Interviewer: The target is a helix-turn-helix transcriptional regulator from Bacteroidales: MNEKKMEELIKKYSAIDRCPIRNVISHFSSKWGILILLVLGEAEKLRFNEIYKILPDISPKVLSSTLKSLEQDKLVTRTIYATIPPKVEYRISEDGRTLLPILQELSQWGLMKMAKE

The starting minibinder is: SKEEKEKKIFILYSLLFSAASSSHKKFNKEEIYRIYAIAKKHGLEKEFIKMLSSRIEFLELKKKYGILSPEEAKVKKKLAKILEKFKKKQKKNS

The predicted pose of the binder on its target:
Amino acid sequence: MNEKKMEELIKKYSAIDRCPIRNVISHFSSKWGILILLVLGEAEKLRFNEIYKILPDISPKVLSSTLKSLEQDKLVTRTIYATIPPKVEYRISEDGRTLLPILQELSQWGLMKMAKE
Amino acid sequence: SKEEKEKKIFILYSLLFSAASSSHKKFNKEEIYRIYAIAKKHGLEKEFIKMLSSRIEFLELKKKYGILSPEEAKVKKKLAKILEKFKKKQKKNS
């Protein structure tokens, strides 16, 4: 292996930002990130309390931290309207929307596995 | 295990909230009963009923925002009837 090839391998695997699958996997260590994306993909926009109401098993703390994580990775956008009281809305981003077909297929695969057990 | 149960619950939730399953042309009452049978086999009947309620509430929310299609409105009615049927079974079996 020559020195140039070694350098290329180091750059490829050292750049966490340039490894898209690692970025996606970090959001799916919890089921809630997947479910929030599926819900937002179907409803054009939702407020925090509306997401919480649809996913009643989630705690407000987990919902808040999951939404923050999804926003930081640009899978969800958060819009704050300067009303009284302030209105905060969440939407799936274009990048997040590209994941929806994959998540739907994963869900179907999971059901098939459950049926065979 | 607790972790395995949570994975199964996730799978059931994702199917009931999936954008593909909200496709009006893919709705199938028999598919809902099939998912119910799988949930029951795994001891998750109560969770399935809860999830079905959550899906119906989600469709109500879409109606509030004016994005509930006529086909989705028909689906909501069918799911409500199915939910009432399951609730009656649960009462009689308790």

Designer: All structures and binding effects here are model predictions, with nothing measured.

Interviewer: What does I38F do? In the binder's second helix, I38 rests against target L111, M114 and A115.

Designer: Predicted affinity is about the same, so the starting design remains the parent. The ring keeps only M114, while binder I35 picks up L111, perhaps compensating.

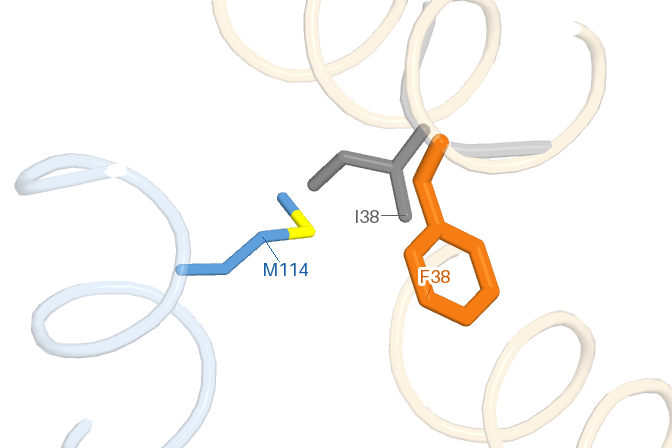
I38F beside target M114, with the old binder laid onto the new pose; the old side chain is gray, the new one orange and the target blue. Only one of the repeated predictions is pictured each time, with dashes for its possible hydrogen bonds; some don't hold up in repeat predictions, and the text doesn't count them.

Interviewer: And S18I/L61I? Binder S18, in the first helix, grazes target Q104, and L61, in the third, lies against target L46, E50 and I54.

Designer: Predicted affinity increases, making this the parent. I18 packs against target L38 and Q104, while I61 holds only I54. Covering a hydrophobic patch with I18 may help, but neither mutation is tested alone.

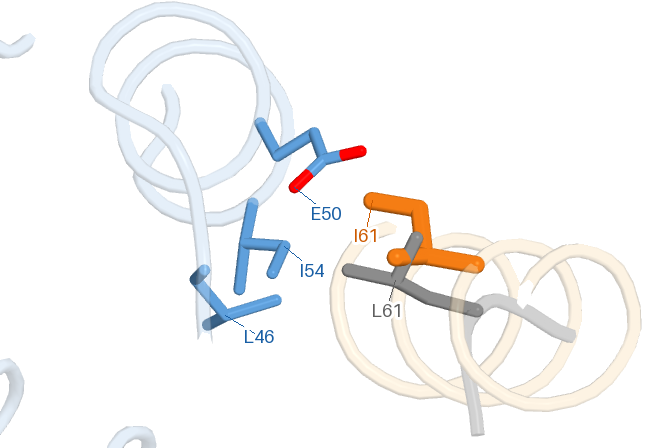
L61I with target L46, E50 and I54.

Interviewer: What about I11V/S14F/L15Q, in the first helix? I11 touches target G110 and M114, S14 skims I34, L35, L38 and S107, and L15 meets S107, Q108 and L111.

Designer: Predicted affinity decreases sharply, with no reliable pose, and the parent stays. Phenylalanine may crowd a space suited to serine, though the other mutations could contribute.

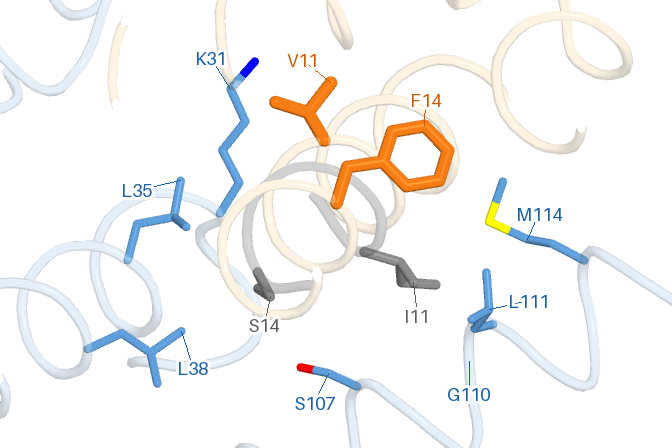
S14F and I11V laid onto the parent's pose, near target L35, L38, S107 and M114.

Interviewer: Suppose L15Q comes in K7F/L15Q/E31K? Binder K7 has no steady partner, L15 sits as before, and E31, in the second helix, hydrogen-bonds to target Q108.

Designer: This variant increases predicted affinity and becomes the parent. Q15 keeps leucine's contacts and hydrogen-bonds to target S107, which plausibly suits this partly polar patch. F7 brushes target F28, and binder K31 brushes L111. Credit can't be divided, but L15Q alone seems unlikely to explain the previous collapse.

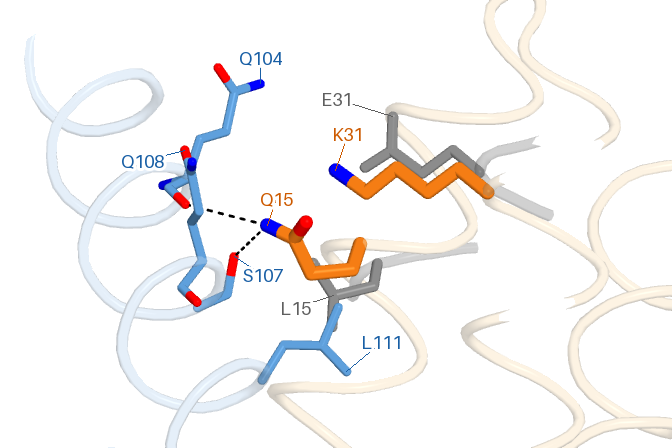
L15Q and E31K with target Q104, S107, Q108 and L111.

Interviewer: Binder S22, in a loop, hydrogen-bonds to target E42. How does S22A fare?

Designer: Predicted affinity holds steady, and serine stays. Alanine has no lasting contact, so the bond seems dispensable, perhaps because water can replace it.

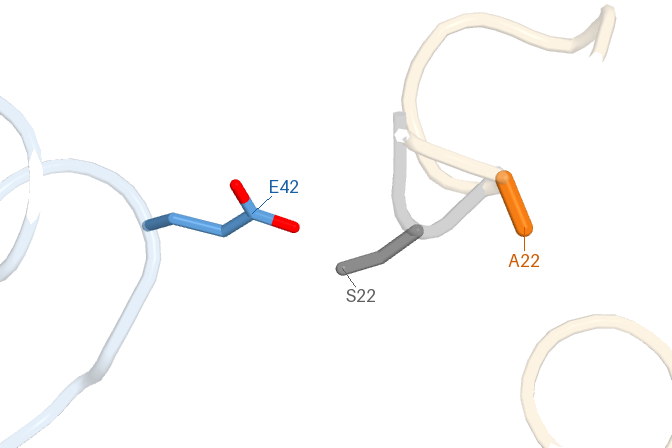
S22A with target E42.

Interviewer: And E6A/I38V/R55Y? Binder E6 and R55 form salt bridges with target K31 and E42 respectively, and I38 covers target L111, M114 and A115.

Designer: There is little change in predicted affinity, so none is kept. V38 retains isoleucine's contacts, but both bridges go. They may be worth little, or new contacts from binder Y13 to target I54 and P56 may offset them.

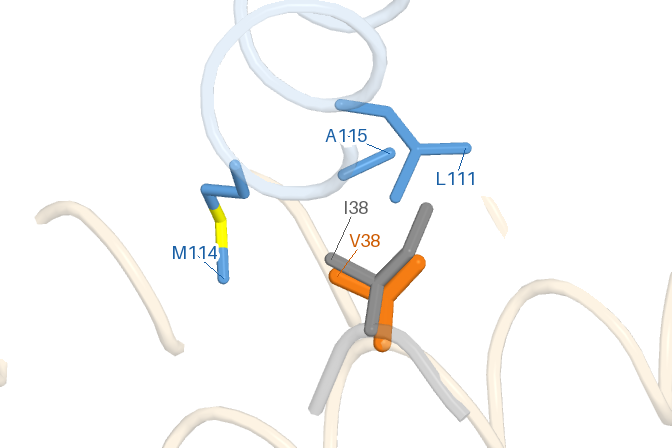
I38V with target L111, M114 and A115.

Interviewer: What of K8S/Y65Q? Binder K8 leans on target M114, and Y65, in the third helix, packs and hydrogen-bonds with target E50.

Designer: The parent stands, with predicted affinity essentially level. S8 still reaches M114, while Q65 only grazes target K45, L46 and E50. Neither original side chain seems essential.

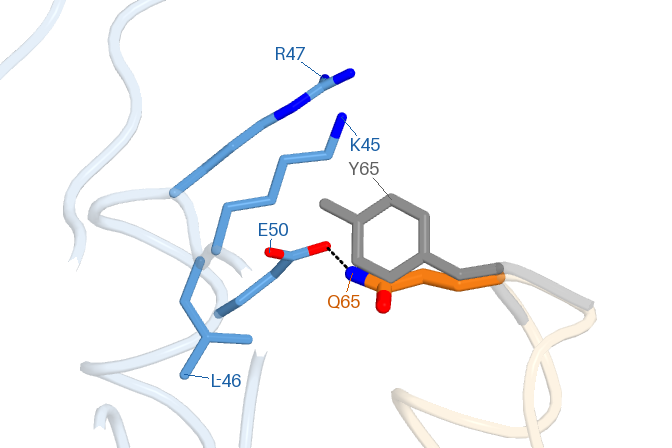
Y65Q with target K45, L46, R47 and E50.

Interviewer: What if K8, against that same M114, becomes valine?

Designer: K8V decreases predicted affinity and is dropped. M114 contact persists, but binder Q15 loses target Q108, and K41 loses its bond to the target's A115 backbone. Since serine was tolerated, valine's branched shape may sit awkwardly in this helix.

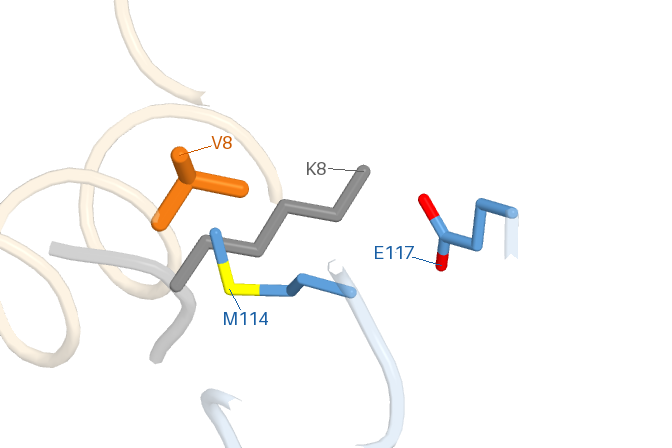
K8V with target M114 and E117.

Interviewer: Binder Q15 hydrogen-bonds to target S107 and packs along Q108 and L111. What does Q15E do?

Designer: It leaves predicted affinity much as it is, and glutamine remains. The similarly shaped glutamate keeps those contacts and adds a bond to the Q108 backbone, suggesting that shape and hydrogen bonding matter more than charge here.

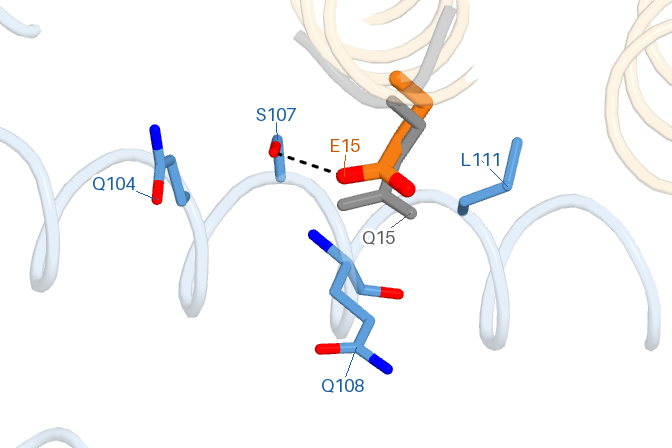
Q15E with target Q104, S107, Q108 and L111.

Interviewer: And F10M? In the first helix, F10 packs against target I34, L106 and S107.

Designer: Predicted affinity increases, and M10 is carried forward. It keeps I34 and reaches target F28 and K31, while binder Y13 gains target W32 and P56, and S14 gains I34. A flexible hydrophobic chain probably lets the helix settle better than a rigid ring does.

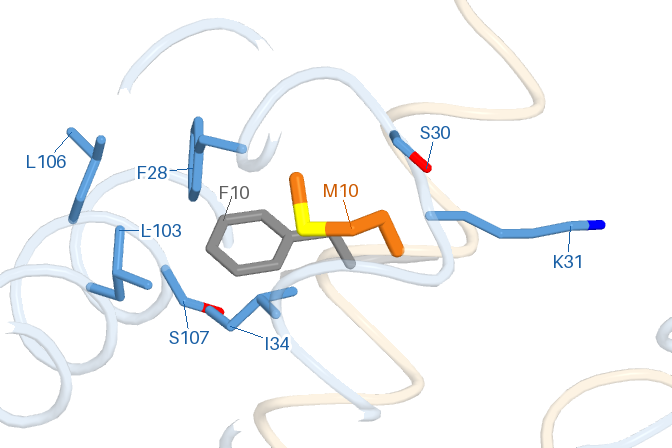
F10M with target F28, K31, I34, L106 and S107.

Interviewer: Binder E4 lies near target E117, another negative charge. What about E4K?

Designer: No real shift in predicted affinity follows, so E4 stays. Lysine finds no steady partner, and binder E6 loses its bridge to target K31. Any repulsion relieved is probably weak.

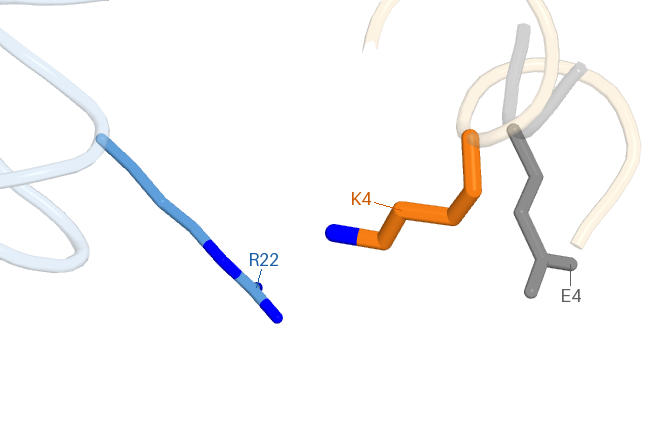
E4K with target R22.

Interviewer: How about Y65K, replacing the tyrosine that packs and hydrogen-bonds with target E50?

Designer: Predicted affinity is again comparable, and the parent is retained. Lysine packs against E50 and forms a salt bridge, apparently an even trade.

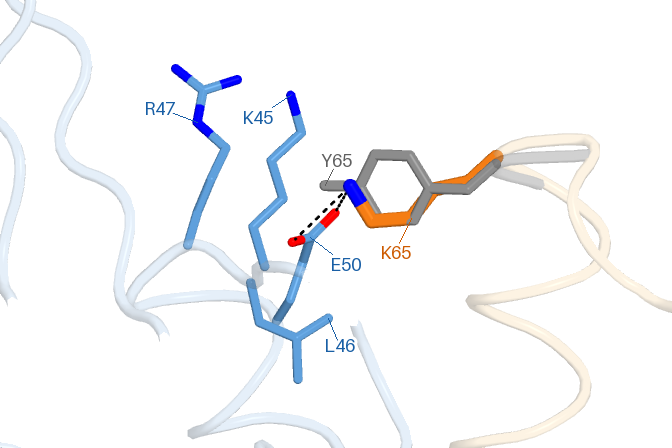
Y65K with target K45, L46, R47 and E50.

Interviewer: Take L12E/K50A/F58L. Binder L12 touches target M114, K50 bridges to target D57, and F58 covers target V39, E42, A43 and I54.

Designer: The decrease in predicted affinity is large, with no trustworthy pose, so all are discarded. Adding charge beside methionine, removing a bridge and shrinking a well-packed ring could each hurt.

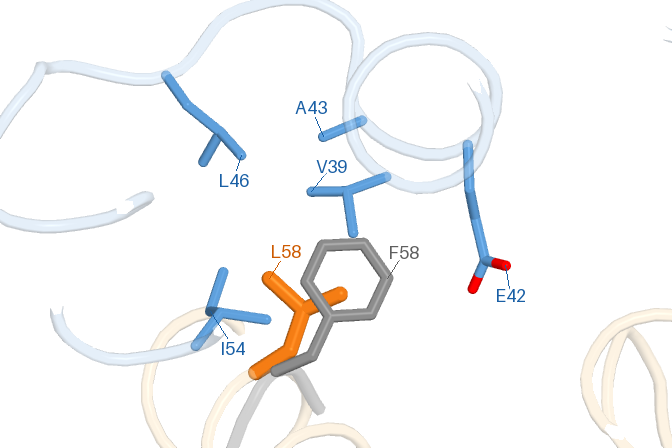
F58L laid onto the parent's pose, with target V39, E42, A43, L46 and I54.

Interviewer: And F48M, where the third-helix phenylalanine has no steady target contact?

Designer: Predicted affinity hardly moves, and F48 stays. Methionine makes no contact either and may fill the same space adequately, although binder E57 and K62 lose their salt bridges to the target.

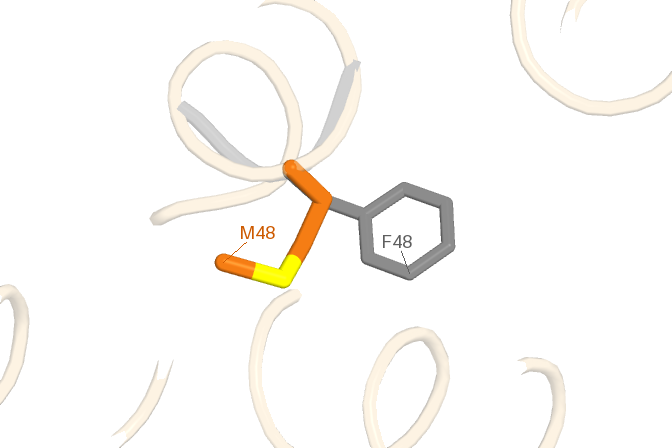
F48M, with no target residue close enough to draw.

Interviewer: What happens with L12Q/Y65L? Those binder residues contact target M114 and E50, respectively.

Designer: Predicted affinity decreases steeply and no dependable pose emerges, so the parent stays. Position 65 has tolerated other changes, while both variants with a polar residue at 12 collapse. That casts suspicion on losing L12, without isolating it.

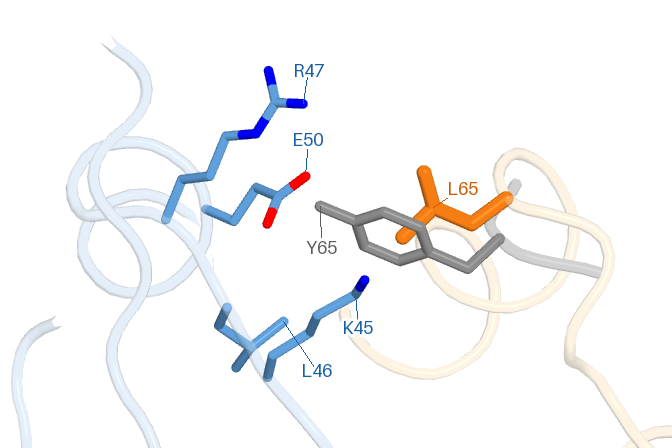
Y65L laid onto the parent's pose, with target K45, L46, R47 and E50.

Interviewer: Binder L52, in the third helix, has no lasting target contact. What does L52V do?

Designer: It is set aside because predicted affinity decreases. Valine makes no contact either, yet binder Y13 loses target W32, and S14 loses I34 and S107. Altered packing within the binder may shift the first helix.

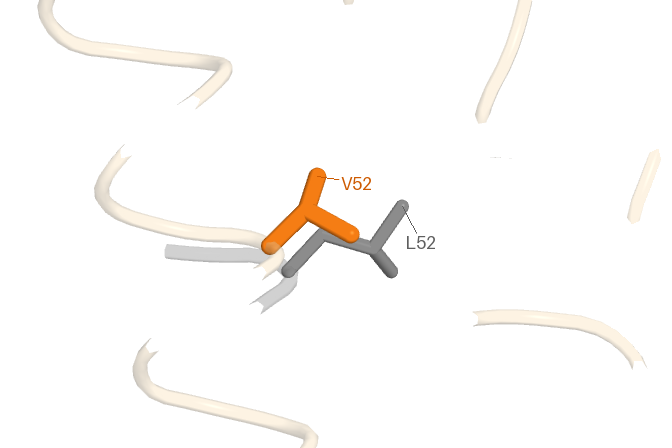
L52V, with no target residue near enough to show.

Interviewer: And K50Y, at the binder lysine that packs against target D57 and pairs with its charge?

Designer: Predicted affinity decreases, so lysine stays. Tyrosine moves onto target P56, giving up the bridge, and the same Y13 and S14 contacts disappear. Either loss could matter.

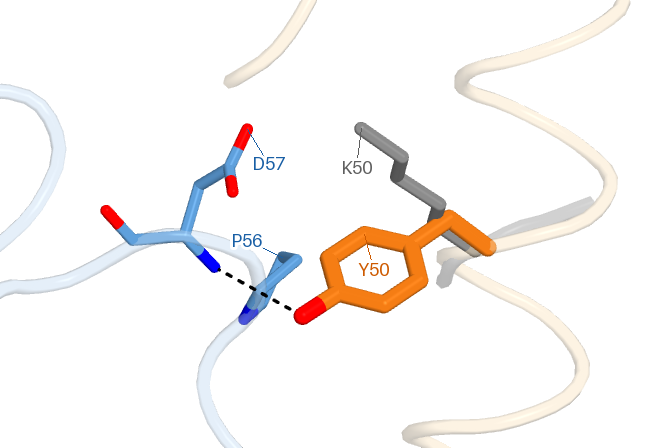
K50Y with target P56 and D57.

Interviewer: What about E6Y/M51F/E57Y? Binder E6 and E57 bridge to target K31 and K53, and M51 packs against target L35 and P56.

Designer: This variant decreases predicted affinity and isn't kept. Y6 touches target K31 and W32, and Y57 touches K53, but neither can form a salt bridge. F51 loses L35, and binder S14 again loses I34 and S107. Lost charge pairing and added bulk may both contribute.

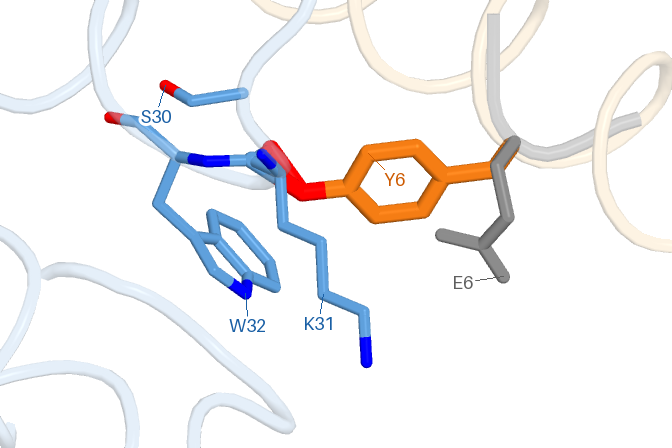
E6Y with target S30, K31 and W32.

Interviewer: Which design comes out best?

Designer: The one carrying K7F/F10M/L15Q/S18I/E31K/L61I. Its modelled interface is confident, and its predicted affinity is far above the start's: SKEEKEFKIMILYSQLFIAASSSHKKFNKEKIYRIYAIAKKHGLEKEFIKMLSSRIEFLEIKKKYGILSPEEAKVKKKLAKILEKFKKKQKKNS

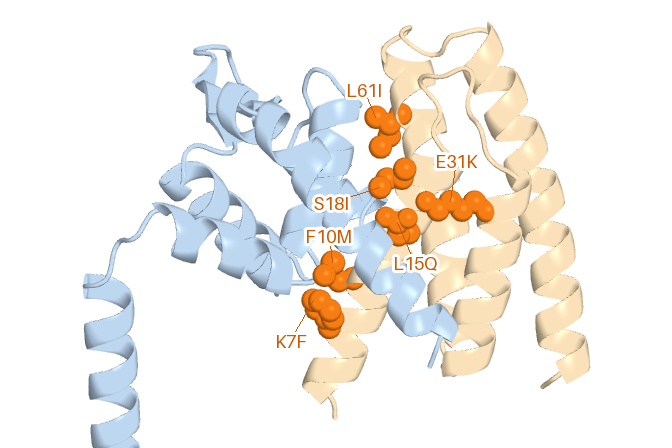
The final complex, target pale blue and binder pale orange, with side chains that differ from the start as orange spheres.

Interviewer: So what does this target want from a binder?

Designer: The predictions favor a largely hydrophobic first helix. Binder M10, Y13, F17 and I18 cover the target surface from F28 to V39, with methionine preferred over phenylalanine at 10. Binder I11, L12 and I38 gather around target L111 and M114. Beside target S107, the best design has small S14 and hydrogen-bonding Q15, where glutamate also fits.

In the third helix, the predictions favor keeping aromatic F58 against target V39 and I54, a positive residue at 50 facing target D57, and leucine at 52. Extra charge pairing from binder 65 or charge reversal at 4 brings no predicted gain.

They argue against valine at 8 or 52 and tyrosine at 50. Less certainly, since these come only in combinations, they disfavor a polar residue at 12, bulk at 14, a smaller side chain at 58, and aromatics at 6, 51 and 57 together.